Biochemist: Our nanobody covers a largely helical patch of Lactobacillus PTS Man IIA, along with a neighboring strand and loops.

The target: MYNIVIASHGPFAEAMKNSVKLFFPDERKITTVSIGEKGLTSFQTDLDKIFNSIEGQSTLFLVDLSYGTPFNEIAKRIFLVKNDSDIIAGANMPTLIEAINMRNQGYSLQEVIPRLMNISKLQTYSEKLKKIQNNPEDE

The starting nanobody, numbered sequentially: EVQLVESGGGLVQAGESLRLSCAASGSTFGIFIMGWYRQPPGKQREGVAAIIVNGVVFYAESVKGRFAISKANAKNTVYLQMNSLRPEDTAVYYCKVHRRARSYWGQGTQVTVSS

The two are predicted to dock like this:
Amino acid sequence: MYNIVIASHGPFAEAMKNSVKLFFPDERKITTVSIGEKGLTSFQTDLDKIFNSIEGQSTLFLVDLSYGTPFNEIAKRIFLVKNDSDIIAGANMPTLIEAINMRNQGYSLQEVIPRLMNISKLQTYSEKLKKIQNNPEDE
Amino acid sequence: EVQLVESGGGLVQAGESLRLSCAASGSTFGIFIMGWYRQPPGKQREGVAAIIVNGVVFYAESVKGRFAISKANAKNTVYLQMNSLRPEDTAVYYCKVHRRARSYWGQGTQVTVSS
């Protein structure tokens, strides 16, 4: 069972966690961390505490932006630990909901990542209708 | 699976330089960070340097200013330029990459720095 950590610029991470409580009111092992007005050093301190608490446990990191400060600081720390971890950038509510669902079904992190990459894609409504009409099982 | 091939280790005198290289092959799409660990005699492995796919680099404090990490994206190869080597840099150096929630390790290459 993997941990979920949401990291963002500003309050986006906490808002995602709070919103997902409507679907999963008792869900645990979801942690948030944000870089904001307190700056980089405060963010790094908070992130170090999180990495200490998840030592030896598989962890999925959901971040707002590729190559932003949350992404870079997490990638460095993943390199330095002995657990299985990965980062999804551009994370959204469908990504978080599915990550929780698959965790509750007992899937490993390695099994989850490919499925999350598919569900996180943006699509127009017309493109979605075309896929349903032509090949609804195609991923 | 990712396969890692390290090269460039050897015996050198203090103050000299070495350049390590590590070529990644196999299923390399999705590697987002590459770098180097070392294991000194009788000690645990420790991180030395890492480079994120976007070019951001990190160094252990003990090697800052002496070591430089770089990559050649077209070859999936990472390099560690080790300058001003000291006897305490003596260790087995391991290449490490991280891809899709997994870490992959090279076999290691010995670096020995004599006085």
């Amino acid at each position: 069972m993997y941990n979920i950590v949401i990291a963002s610029h500003g309050p986006f991470a906490e808002a995602m966690k709070n919103s997902v409580k409507l679907f999963f009111p008792d869900e645990r092992k979801i942690t948030t961390v944000s870089i904001g007005e307190k700056g980089l050093t405060s963010f790094q301190t908070d992130l170090d505490k999180i990495f200490n608490s998840i030592e030896g446990q598989s962890t999925l990191f959901l971040v707002d932006l590729s190559y932003g400060t949350p992404f870079n600081e997490i990638a460095k720390r993943i390199f330095l630990v002995k657990n299985d971890s990965d980062i999804i950038a551009g994370a959204n509510m469908p990504t978080l909901i599915e990550a929780i669902n698959m965790r509750n079904q007992g899937y490993s992190l390695q099994e989850v990542i490919p499925r999350l990459m598919n569900i996180s894609k943006l699509q127009t409504y017309s493109e979605k209708l075309k896929k349903i009409q032509n090949n609804p099982e195609d991923e | 699976e990712v396969q890692l091939v390290e090269s460039g280790g050897g015996l050198v005198q203090a103050g000299e330089s070495l350049r390590l290289s590590c070529a990644a092959s196999g299923s390399t799409f999705g590697i987002f960070i590459m770098g180097w660990y070392r294991q000194p005699p009788g000690k645990q492995r420790e991180g030395v340097a890492a480079i994120i796919v976007n070019g951001v680099v990190f160094y252990a404090e003990s090697v800052k200013g002496r070591f430089a990490i770089s990559k050649a994206n077209a070859k999936n190869t990472v390099y560690l330029q080790m300058n001003s080597l000291r006897p305490e840099d003596t260790a087995v150096y391991y290449c490490k990459v991280h891809r899709r929630a997994r870490s992959y390790w090279g076999q290691g290459t010995q670096v020995t720095v004599s006085s």

Structural biologist: The binder surrounds target F79, while its CDR3 follows the strand at target D86. All structures and outcomes here are computed predictions about the interface, not measurements. Each round is compared with the reference, the best design so far.

Biochemist: Give a verdict on N54→Y with R102→Q: tighter, looser, or the same?

Structural biologist: Looser, by prediction. Binder N54 in CDR2 lay against target Y67, and R102 in CDR3 grazed target S85 and Q110. The variant has no reliable placement, so its contacts explain nothing.

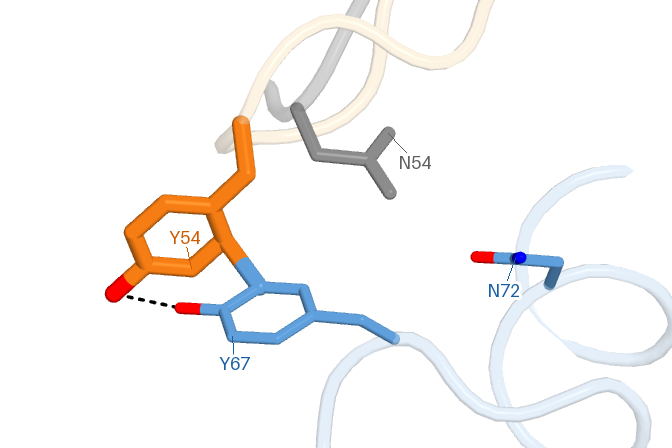
N54→Y near target Y67 and N72, with the old side chain gray, the new orange and target residues blue. Throughout, dashed lines are the polar contacts of just the one model drawn; the text counts only contacts that most of the models share.

Biochemist: Would H98→N with R100→L bind less well than the reference?

Structural biologist: No, it is predicted to bind better, and becomes the reference. Binder 98 loses its hydrogen bond to target S85 and loosens against I78, while 100 keeps its backbone bond to target D86. Elsewhere, binder F32 gains target D86 and binder F58 gains target N72, which may compensate.

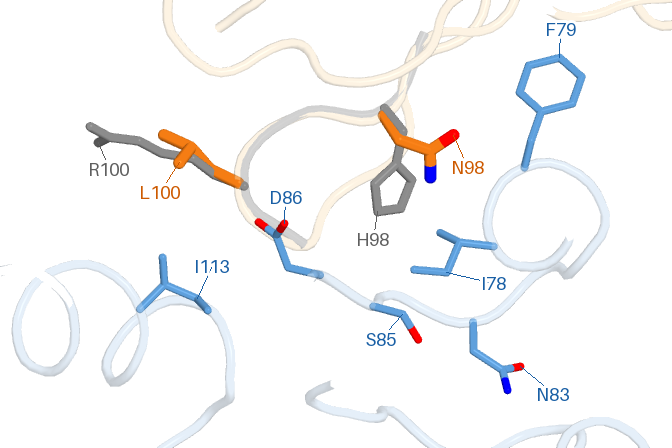
H98→N and R100→L near target I78, S85 and D86.

Biochemist: Does M34→V with G35→W leave binding unchanged?

Structural biologist: No, predicted binding falls sharply, with no dependable pose. Both CDR1 residues skimmed target F79, and tryptophan may be too large for the glycine's space.

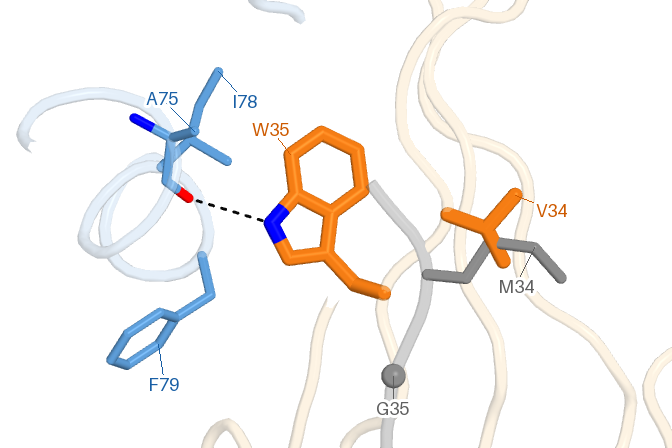
M34→V and G35→W near target I78 and F79.

Biochemist: What happens with I33→V and R99→G?

Structural biologist: Binding likely rises, and both edits carry forward. The smaller V33 keeps target F79 but releases A75, while binder 99 still only brushes target D86. Binder F32 gains target A75 and I87, and binder I52 gains target F71, suggesting closer hydrophobic seating.

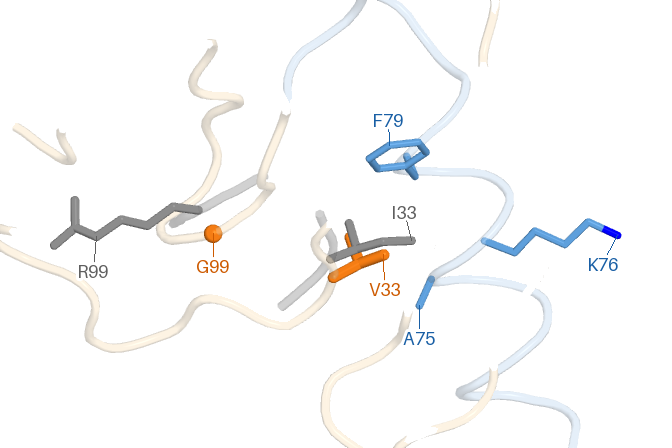
I33→V and R99→G with target A75, K76 and F79.

Biochemist: Your verdict on F58→Q with K96→V?

Structural biologist: Much looser, by prediction, without a credible pose. Binder F58 rested on target N72 and K76. Binder K96 lay against target F79 and hydrogen-bonded to its backbone, which valine's side chain cannot do.

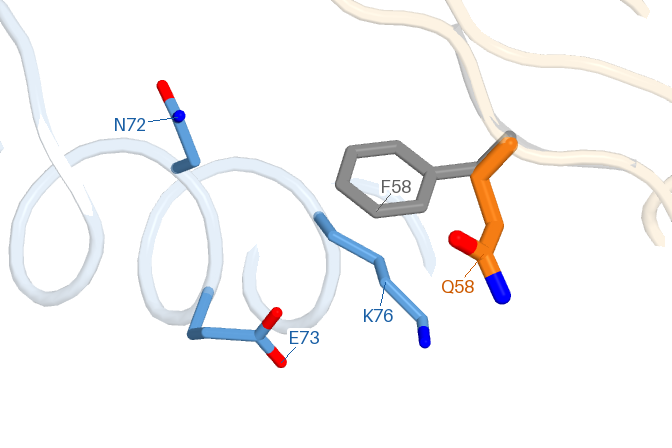
F58→Q, laid onto the earlier pose, near target N72 and K76.

Biochemist: Would F32→M with N54→I bind less well?

Structural biologist: Yes, far less well in the model, which cannot place it confidently. Binder F32 spanned target A75, I78, D86 and I87, and binder N54 hydrogen-bonded to target N72. Losing either the ring or the amide could matter.

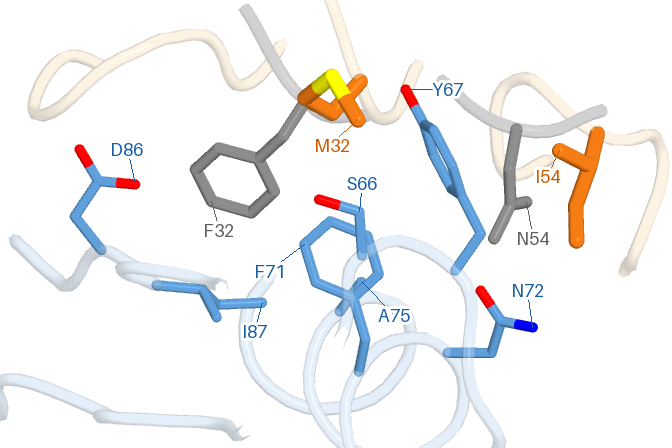
F32→M and N54→I near target N72, A75, D86 and I87.

Biochemist: Does G99→R with L100→G leave binding unchanged?

Structural biologist: No, predicted binding drops steeply. R99 finds no lasting partner, G100 loses the backbone bond to target D86, and binder I52 and V53 leave target F71. Glycine at 100 may make the loop too flexible.

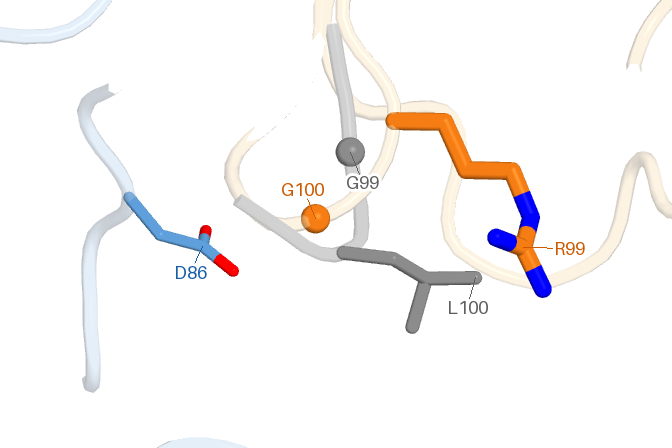
G99→R and L100→G beside target D86.

Biochemist: What happens with A50→V and F58→D?

Structural biologist: Binding likely stays put, so the reference stands. V50 meets target F79 as alanine did. D58 gives up target N72 but forms a salt bridge with K76, possibly offsetting the lost ring.

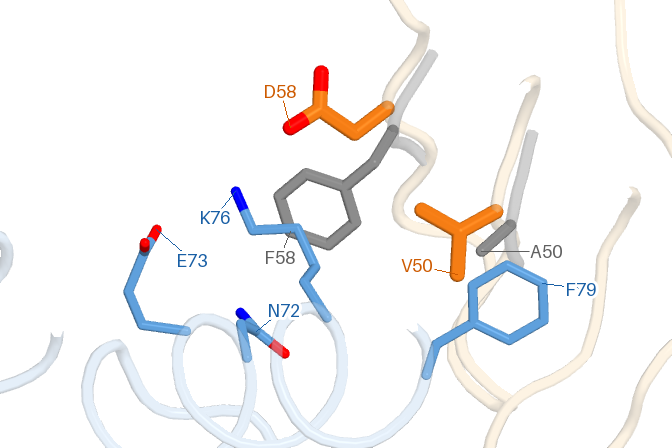
A50→V and F58→D near target N72, K76 and F79.

Biochemist: Tighter, looser, or the same for F32→L with I52→Y?

Structural biologist: Far looser, in a shifted predicted pose. L32 holds none of phenylalanine's contacts. Y52 leaves target F71 and N72, meets I78 and hydrogen-bonds to the backbone of A75 and K76. These new bonds apparently cannot replace the original fit.

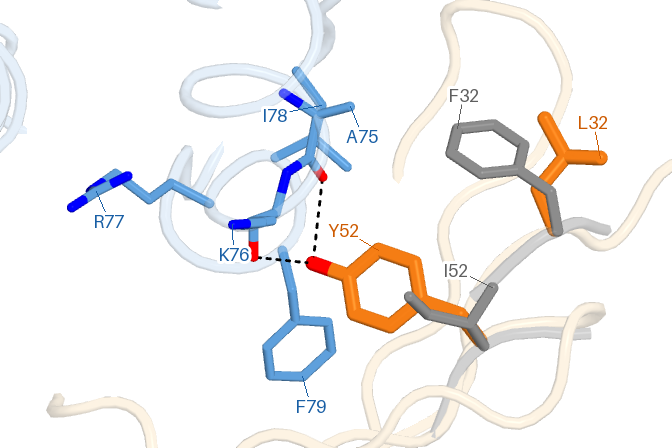
F32→L and I52→Y near target A75, K76 and I78, with the old binder laid onto the new pose.

Biochemist: Would I52→A with L100→F bind less well?

Structural biologist: Yes, much less well by prediction, and its position is uncertain. Alanine probably cannot cover target F71, N72 and A75 as isoleucine did, though phenylalanine might also disturb the backbone bond to target D86.

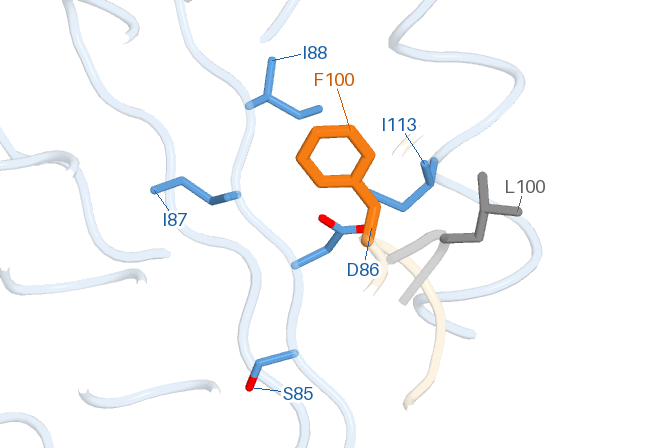
L100→F, laid onto the earlier pose, near target D86 and I113.

Biochemist: Does G35→Q with I52→Y leave binding unchanged?

Structural biologist: No, computed binding falls heavily, and no convincing pose emerges. Both edits add bulk, beside target F79 and over target F71, N72 and A75, so crowding is plausible.

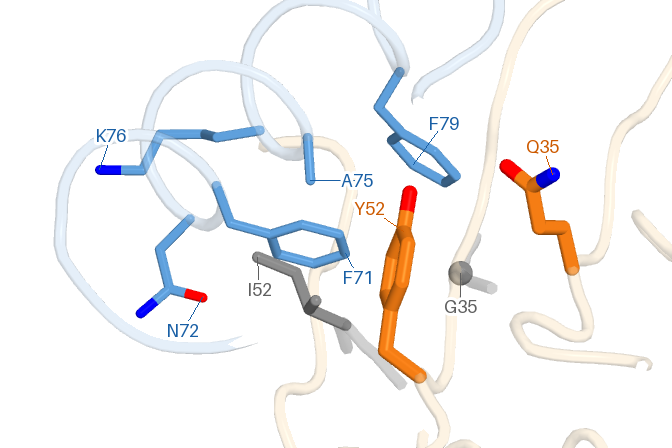
G35→Q and I52→Y near target F71, A75 and F79.

Biochemist: What happens with F29→Y and N98→P?

Structural biologist: Binding likely drops a long way. Binder 29 in CDR1 loses target M117. P98 keeps target I78 and adds F79, but proline may distort CDR3. Binder F32 also loses target D86, and CDR2 loses target F71.

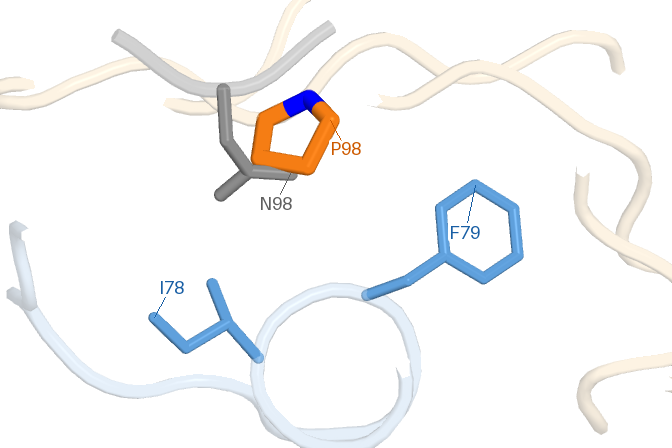
N98→P near target I78 and F79.

Biochemist: Your verdict on F32→Y with R102→T?

Structural biologist: Much looser, as modelled. Y32 hydrogen-bonds to the target's S85 backbone but loses I78 and D86, while the shorter T102 retreats from target Q110. The hydroxyl may pull the ring out of place.

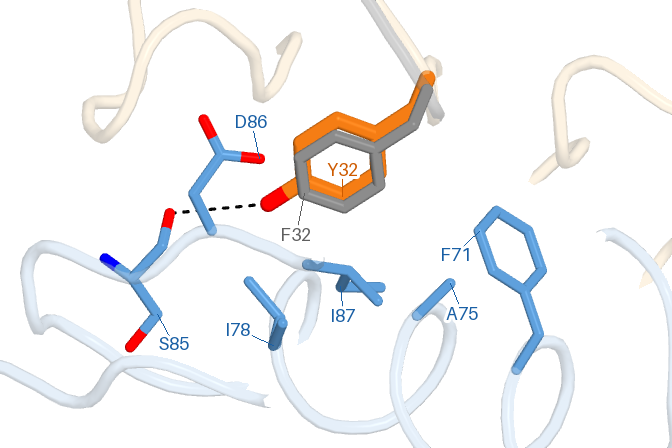
F32→Y near target I78, S85, D86 and I87.

Biochemist: Would N98→H with L100→R bind less well?

Structural biologist: No, about as well by prediction, and the reference stays. Histidine regains the target's S85 backbone and binder 100 still bonds to target D86, but binder A101 and R102 lose contacts with target Q110. Undoing this earlier pair costs little in this background.

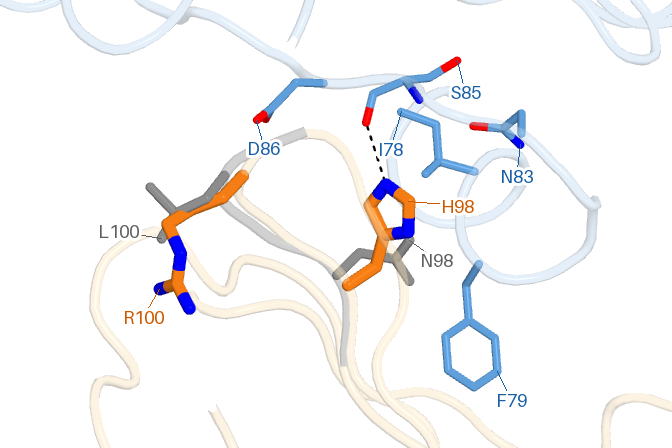
N98→H and L100→R near target I78, S85 and D86.

Biochemist: Does G35→L with G99→R leave binding unchanged?

Structural biologist: No, predicted binding plunges, with no trustworthy pose. The glycines lay at the edges of target F79 and D86, respectively. Earlier designs docked with R99, so I suspect bulk at 35.

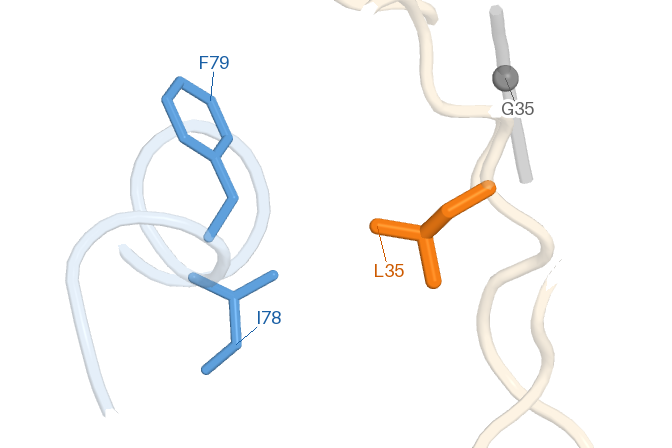
G35→L near target I78 and F79.

Biochemist: What happens with F29→S and L100→R?

Structural biologist: Binding likely rises, making this the reference. S29 gives up target M117, so that contact seems dispensable, and R100 keeps the backbone bond to target D86. Binder R102 replaces A101 in hydrogen-bonding to target Q110. These contacts don't clearly explain the gain.

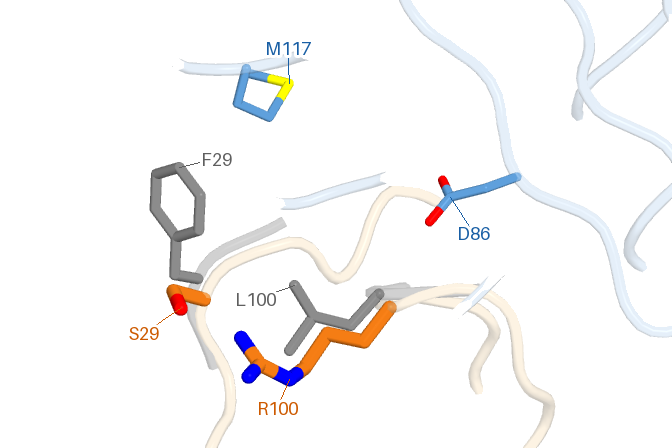
F29→S and L100→R near target M117 and D86.

Biochemist: Tighter, looser, or the same for I52→L with N54→D?

Structural biologist: Looser, by prediction. L52 keeps target N72 and A75 but loses F71. D54 loses asparagine's hydrogen bonds to the target's S66 backbone and N72, perhaps because aspartate cannot donate them.

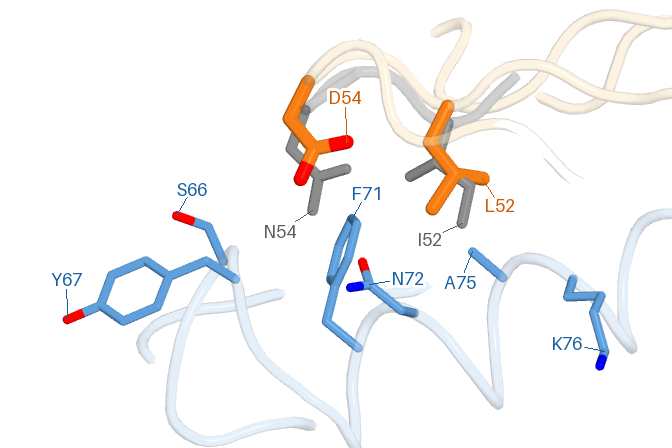
I52→L and N54→D near target S66, F71 and N72.

Biochemist: Which design is best overall?

Structural biologist: The one carrying F29→S, I33→V, H98→N and R99→G, with R100 restored. It is predicted to bind far better than the start, with a confident interface.

Its sequence: EVQLVESGGGLVQAGESLRLSCAASGSTSGIFVMGWYRQPPGKQREGVAAIIVNGVVFYAESVKGRFAISKANAKNTVYLQMNSLRPEDTAVYYCKVNGRARSYWGQGTQVTVSS

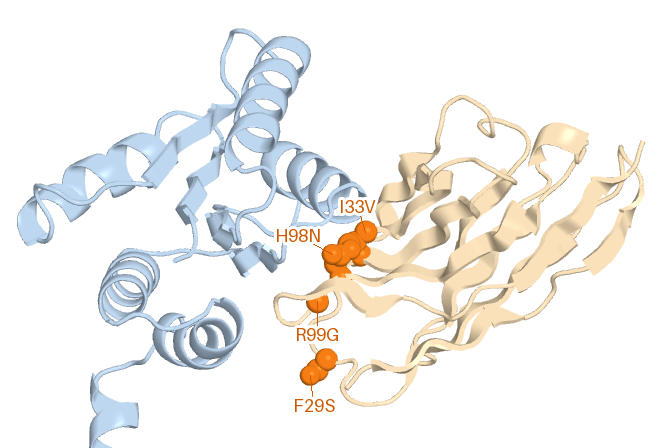
The final complex, target pale blue and binder pale orange, with side chains that differ from the start as orange spheres.

Biochemist: What does this target want from a binder?

Structural biologist: The predictions favor hydrophobic cover for its helix: phenylalanine at binder 32 against target A75, I78 and I87, isoleucine at 52 against target F71, and small nonpolar residues at 33 and 50 against target F79. Polar anchors surround that core. Binder Y37 and K96 bond to the backbone around target F79, and binder N54 to target S66 and N72. Binder 100 and 101 hold target D86 through their backbone, and R102 reaches target D84 and Q110. Binder 58 seems to accept a ring or an acid opposite target K76.

Since edits came in pairs, individual effects remain inferences. Still, the predictions favor keeping glycine at binder 35, avoiding proline at 98 and glycine at 100, and leaving F32, I52 and N54 alone, even when the replacement looks conservative.